# Fitting a nanobody to a YheU family protein

A bacterial YheU family protein posed a familiar chemical problem. Its binding site, built from helices, strands and loops, mixed hydrocarbon side chains with acidic and basic ones. Covering hydrocarbon releases water favorably, but covering a charge is costly unless the binder supplies a polar partner.

All structures here were computed, and the outcomes came from predicted interface quality rather than measured affinity. Each round tested one or two swaps on the parent sequence, the best design up to that point. Numbering runs sequentially along each chain, without an antibody scheme.

Target sequence: MDSIEIPVERMDRDTLNRVIEEFVSREGTDYGEIDYTLQEKVTQVRQQLESGLAVLIFDRETSTCNILPKN

Starting nanobody: QVQLVESGGGPVEAGGSLRLSCAASGRNVGNASLAWFRQAPGKEREFLSVLILEIDYTSIADSVKGRFTMSRDPAKITVYLQMNGLKPEDTAVYYCAAHILSLGASLKNHEDYDDWGQGTQVTVSS

Folding the sequences together gives this model.
Amino acid sequence: MDSIEIPVERMDRDTLNRVIEEFVSREGTDYGEIDYTLQEKVTQVRQQLESGLAVLIFDRETSTCNILPKN
Amino acid sequence: QVQLVESGGGPVEAGGSLRLSCAASGRNVGNASLAWFRQAPGKEREFLSVLILEIDYTSIADSVKGRFTMSRDPAKITVYLQMNGLKPEDTAVYYCAAHILSLGASLKNHEDYDDWGQGTQVTVSS
């Protein structure tokens, strides 16, 4: 896959928060029947991105961005 | 929201060159993708090129590859479209557009850009 990592460290905080909210809203209602609020899920994803467990990527083939687990 | 101002259009003879400029400003502009599109009369907007500022990634449409080049000013948020070997079919209004990073939006699809400049006319005479 032709993907390029987009560093999140310099990203505007409101922009990063919106992107994470988009991710949680599209993907996140079904993760393990735990009663997490939207903001708790956003916080978890942000921590994953900051720690390197997840990555924000640009996919050159589709010209789109996504958040993926880092492996 | 990103504010965009294009300049550099005008009349040019076939085979000539022009350099378009787009000055971008606004909150979050550093997380923007900046693109050039054009629209000839009676046609849809055509993707030409995009630059993702945060990673300095550039893509250019196959239809203009070899003739058009996108670049940026490293000191400020201004992007350029250098157009060489111009042809009458390049006659169009040229637009600068901005997309603040989001998931799933295609950077080649004009419908996924929310901020647009006013456009600058390029007219190539034969």
């Amino acid at each position: 896959m032709d993907s390029i990592e987009i560093p999140v460290e310099r990203m505007d905080r409101d922009t990063l928060n919106r992107v994470i909210e988009e991710f949680v809203s599209r993907e996140g209602t079904d993760y393990g029947e735990i009663d997490y609020t939207l903001q708790e899920k956003v916080t978890q994803v942000r921590q994953q991105l900051e720690s390197g467990l997840a990555v924000l990527i640009f996919d050159r083939e589709t010209s789109t961005c996504n958040i993926l687990p880092k492996n | 929201q990103v504010q965009l101002v294009e300049s550099g259009g005008g009349p040019v003879e076939a085979g000539g060159s022009l350099r378009l400029s787009c000055a971008a400003s606004g909150r979050n502009v550093g997380n923007a993708s900046l693109a050039w599109f054009r629209q000839a009369p009676g046609k849809e907007r055509e993707f030409l090129s995009v630059l993702i500022l945060e990673i300095d990634y550039t893509s250019i449409a196959d239809s203009v590859k070899g003739r058009f080049t996108m670049s940026r000013d490293p000191a400020k948020i201004t992007v350029y479209l250098q157009m060489n070997g111009l042809k009458p079919e390049d006659t169009a209004v040229y637009y600068c557009a901005a997309h603040i990073l989001s998931l799933g939006a295609s950077l080649k699809n004009h419908e996924d850009y929310d901020d647009w400049g006013q456009g600058t006319q390029v007219t190539v005479s034969s």

## Round 1: Tyr57Met and Ser102Tyr

Introducing Tyr57Met and Ser102Tyr was predicted to lower binding sharply, and both were dropped. In the parent, Tyr57 in CDR2 lay against target Ile4, Phe58 and Arg60, while Ser102 in CDR3 only grazed the target. The variant could not be placed reliably, leaving the cause unresolved.

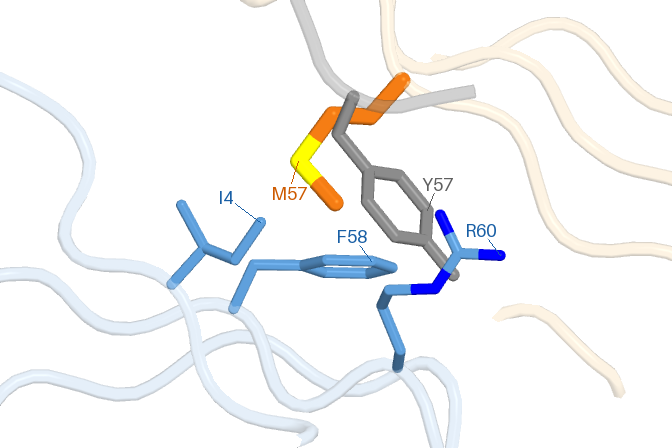
Tyr57Met beside target Ile4, Phe58 and Arg60, with the old side chain gray, the new one orange and target residues blue. Here and below, any dashes link polar atoms that lie close in one sampled model; the text counts only contacts that most of the models share.

## Round 2: Asn31Asp and Lys108Leu

After Asn31Asp and Lys108Leu, the modelled binder held on more tightly, and both swaps were kept. In CDR1, Asp31 preserved asparagine's contacts with target Met11, Thr15 and the Asp12 backbone. It added a hydrogen bond to Thr15, although its charge lay near that of Asp12. In CDR3, Leu108 settled against target Ser63, which lysine had merely brushed. Either swap could have helped.

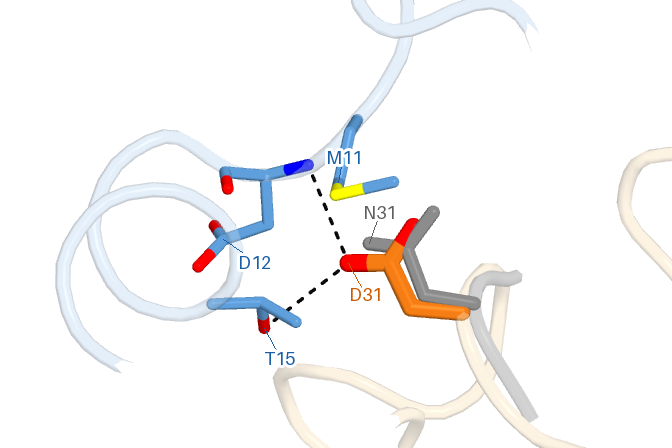
Asn31Asp with target Met11, Asp12 and Thr15.

## Round 3: Leu101Ile and Ser102Arg

The Leu101Ile and Ser102Arg variant was predicted to bind about equally well, so the parent stayed. In CDR3, Ile101 retained leucine's contacts with target Ile6, Leu56 and Cys65, traded Val19 for Met11, and lost a backbone hydrogen bond to Arg18. Binder Arg102 remained peripheral, forming no salt bridge with nearby target Glu22.

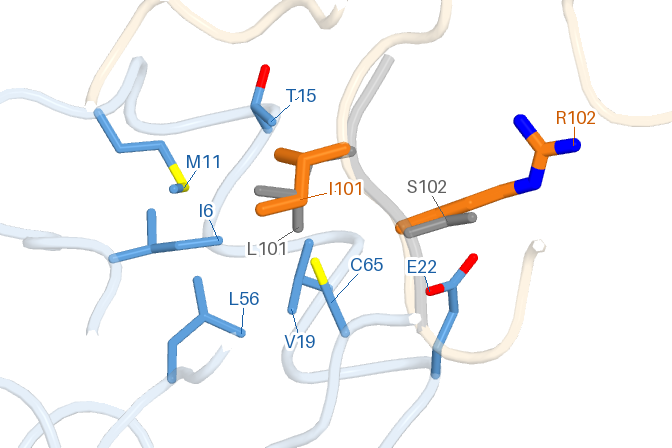
Leu101Ile and Ser102Arg among target Ile6, Met11, Thr15, Val19, Glu22, Leu56 and Cys65.

## Round 4: Glu54Trp and Leu108Tyr

Introducing Glu54Trp and Leu108Tyr greatly reduced predicted binding, and neither was retained. Glu54 in CDR2 had touched target Ile6, and Leu108 had touched target Ser63. The larger rings may have crowded the interface, but no trustworthy model emerged to show it.

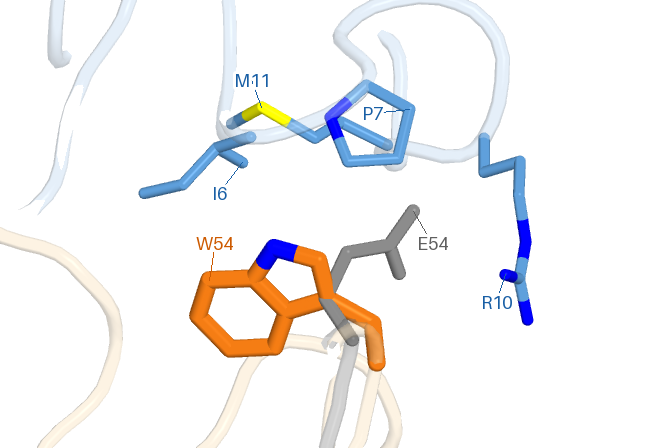
Glu54Trp near target Ile6, Pro7, Arg10 and Met11.

## Round 5: Asn28His and Ile55Leu

After Asn28His and Ile55Leu, the computed grip was looser than the parent's, and both were discarded. In CDR1, His28 hydrogen-bonded to target Asp12 but gave up asparagine's bond to target Thr15. In CDR2, Leu55 covered target Ile4 and Ile6 as isoleucine had. The lost bond was a plausible cause, though untested alone.

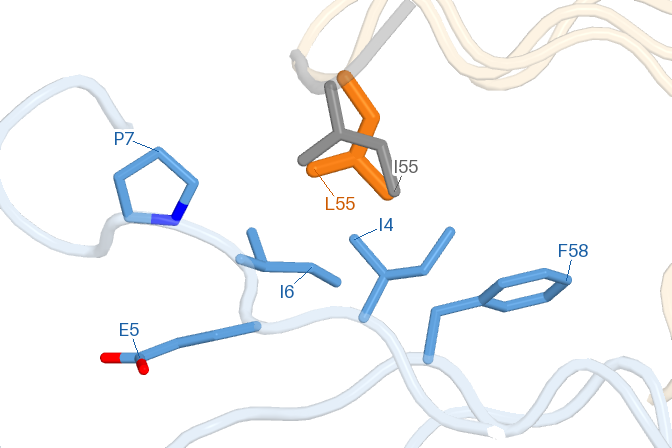
Ile55Leu beside target Ile4, Glu5, Ile6, Pro7 and Phe58.

## Round 6: Glu54Ile and Tyr57Asp

The Glu54Ile and Tyr57Asp variant bound better in the prediction and became the parent sequence. Where glutamate had touched only target Ile6, Ile54 also reached Pro7, Arg10 and Met11, bringing an uncharged side chain to a largely nonpolar patch. Asp57 exchanged tyrosine's broad packing for a salt bridge with target Arg60. This round could not separate their effects.

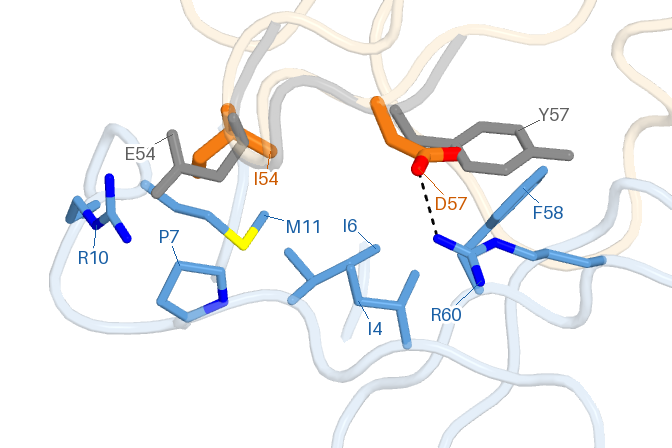
Glu54Ile and Tyr57Asp with target Ile4, Ile6, Pro7, Arg10, Met11, Phe58 and Arg60.

## Round 7: Ser102Trp and Leu107Asn

Introducing Ser102Trp and Leu107Asn was expected to lower binding substantially, so the parent stood. Trp102 leaned on target Glu22, which serine had hardly touched. In CDR3, Asn107 kept the backbone hydrogen bond to target Ser63 but lost leucine's contact with target Phe58. Binder Leu103 also left target Ile67. Lost hydrophobic packing may have mattered, but neither swap was isolated.

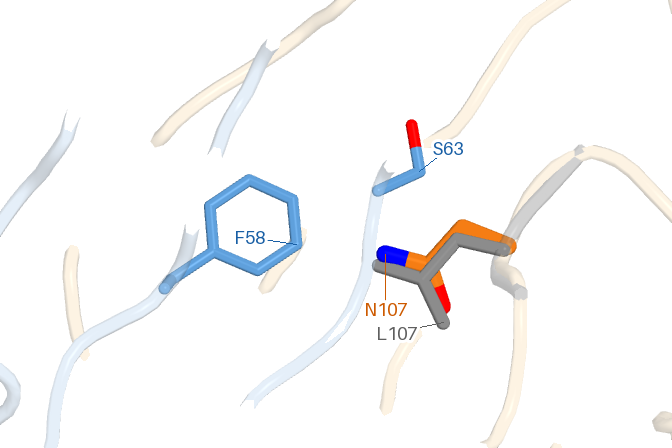
Leu107Asn beside target Phe58 and Ser63.

## Round 8: Asp57Tyr

After Asp57Tyr, the binder was predicted to hold on more tightly, making this the new parent. Tyrosine gave up the salt bridge but again covered target Ile4, Phe58 and Arg60, and hydrogen-bonded to that arginine. Binder Leu101 regained target Val19 and Leu56. A ring apparently suited this patch better than an exposed ion pair. The reversal also isolated Glu54Ile, now the only difference from the round 2 design, as a predicted gain.

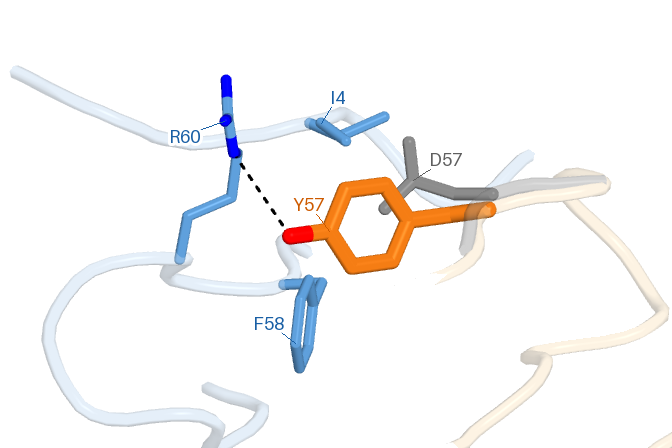
Asp57Tyr against target Ile4, Phe58 and Arg60.

## Round 9: Asn28Gly and Ser102Arg

The Asn28Gly and Ser102Arg variant was computed to bind worse and was set aside. Gly28, lacking a side chain, lost asparagine's contacts with target Asp12 and Thr15. Arg102 skimmed the target just as serine had. Since round 3 had tolerated that arginine, glycine was the likelier cause.

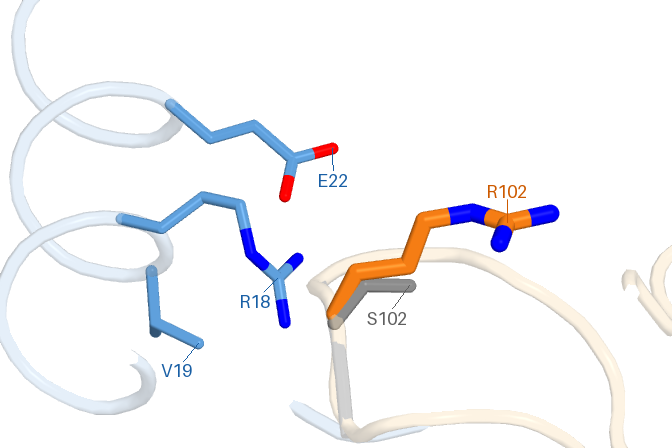
Ser102Arg near target Arg18, Val19 and Glu22.

## Round 10: Leu107Asp

Introducing Leu107Asp cut predicted binding severely, and the swap was rejected. Leucine had rested on target Phe58 while its backbone bonded to target Ser63. The variant yielded no dependable pose. A carboxylate is costly to strip of water beside a phenyl ring, so this result, like round 7, suggested a need for hydrocarbon here.

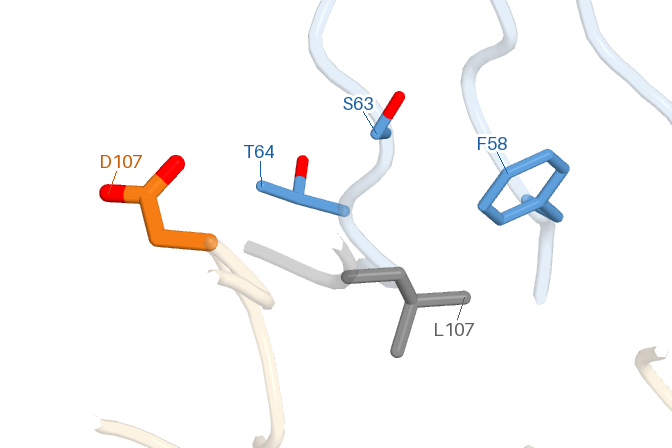
Leu107Asp laid onto the parent's pose, with target Phe58, Ser63 and Thr64.

## Round 11: Leu108Val

After Leu108Val, the modelled hold was about as tight as before, and leucine stayed. The shorter valine scarcely reached target Ser63, and binder Ile54 slipped off target Pro7. Close packing against that serine seemed dispensable.

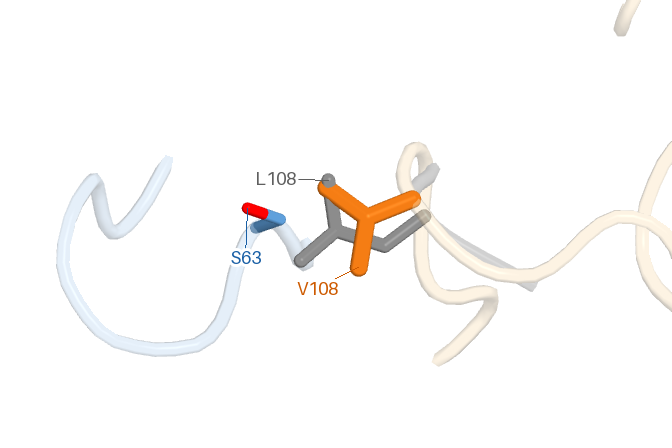
Leu108Val next to target Ser63.

## Round 12: Tyr57Phe

The Tyr57Phe variant was expected to bind about equally well, and tyrosine remained. Phenylalanine covered the same target residues, Ile4, Phe58 and Arg60, without the hydrogen bond to Arg60. This suggested that the ring mattered more than its hydroxyl.

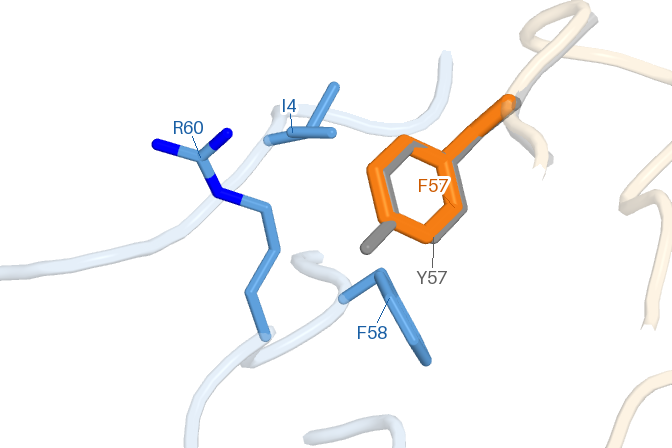
Tyr57Phe with target Ile4, Phe58 and Arg60.

## Round 13: Asn28Gln

Introducing Asn28Gln left predicted binding intact without displacing the parent. The longer amide lost its packing against target Asp12 but kept the hydrogen bond to target Thr15. Histidine and glycine had both lacked that bond, which strengthened the case that it mattered.

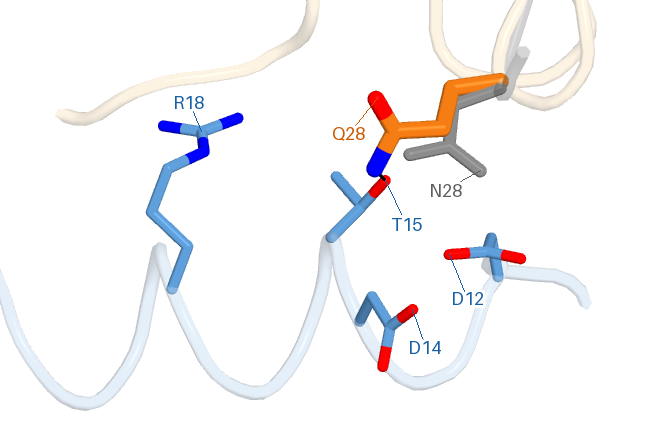
Asn28Gln among target Asp12, Asp14, Thr15 and Arg18.

## Round 14: Leu101Val

After Leu101Val, the computed grip was roughly unchanged, and the parent was retained. Valine lost leucine's packing against target Ile6, Met11, Val19, Leu56 and Cys65, gaining a backbone hydrogen bond to target Arg18. The contacts did not explain why this cost so little.

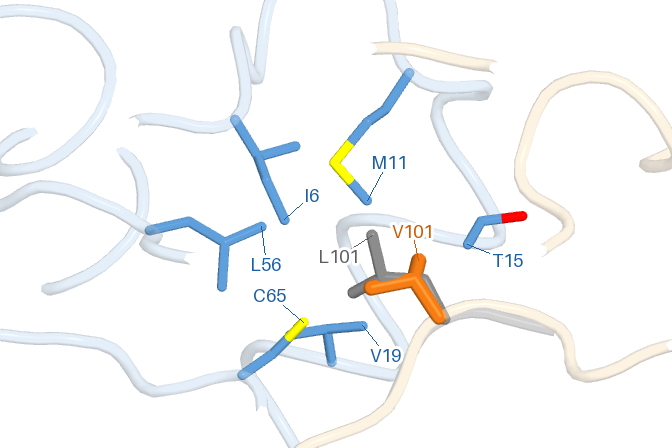
Leu101Val near target Ile6, Met11, Thr15, Val19, Leu56 and Cys65.

## Round 15: Leu108Gln

The Leu108Gln variant was predicted to bind about as well as the parent and was not adopted. Glutamine replaced packing against target Ser63 with a hydrogen bond to it. That small polar residue evidently accepted either kind of neighbor.

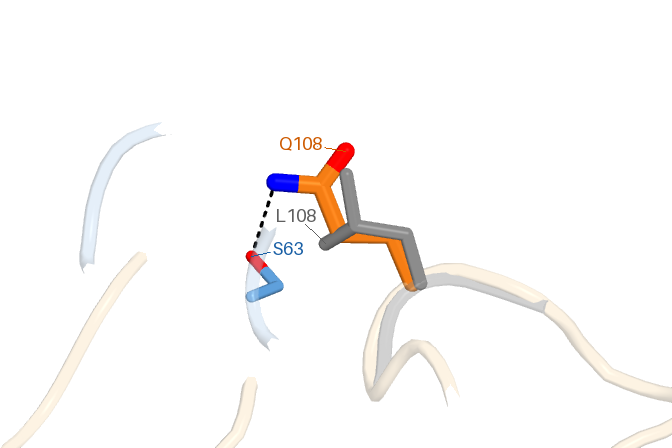
Leu108Gln beside target Ser63.

## Round 16: Gly104Ser and Leu108Phe

Introducing Gly104Ser and Leu108Phe left modelled binding much the same, and neither was carried forward. In CDR3, Ser104 traded glycine's backbone pairing with target Cys65 for hydrogen bonds to target Glu22. Phe108 rested on target Ser63 as leucine had. Binder Leu101 lost some packing while binder Ile55 gained target Phe58, so the changes may have offset one another.

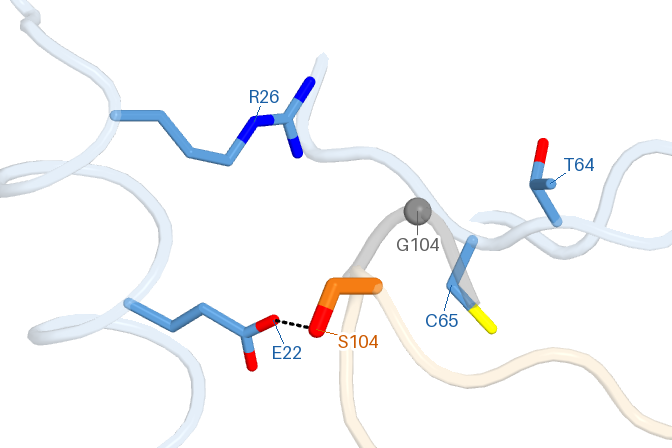
Gly104Ser with target Glu22, Arg26, Thr64 and Cys65.

## The resulting design

The best design came from round 8 and differed from the start by Asn31Asp, Glu54Ile and Lys108Leu. Its interface was confidently modelled, and its predicted binding was far better than the starting nanobody's.

Final nanobody: QVQLVESGGGPVEAGGSLRLSCAASGRNVGDASLAWFRQAPGKEREFLSVLILIIDYTSIADSVKGRFTMSRDPAKITVYLQMNGLKPEDTAVYYCAAHILSLGASLLNHEDYDDWGQGTQVTVSS

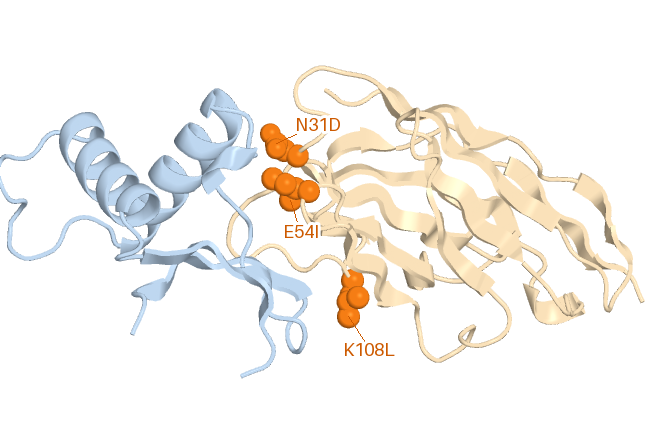
The final complex, with the target pale blue, the binder pale orange and side chains differing from the start as orange spheres.

## What this target wanted from a binder

The predictions favored hydrophobic cover for the target's strands and adjoining loop. On the binder, that meant isoleucine at 54 over target Ile6, Pro7 and Met11, an aromatic ring at 57 over target Ile4, Phe58 and Arg60, and leucine at 107 against target Phe58.

Along the target helix, they favored an amide at binder position 28 that could bond to target Thr15. Binder Asp31 also reached that threonine, although its own benefit was never isolated. Binder Arg27, paired with target Asp14, and binder Leu103, lodged against target Val19, Phe23 and Ile67, also supported the modelled interface but were never varied.

Binder position 101 tolerated leucine, isoleucine or valine, and position 108 accepted varied uncharged residues. The predictions argued most clearly against aspartate at binder position 107 and, less strongly, at 57. They also cautioned against large aromatics at 54 and 102, though these were tested only alongside other swaps.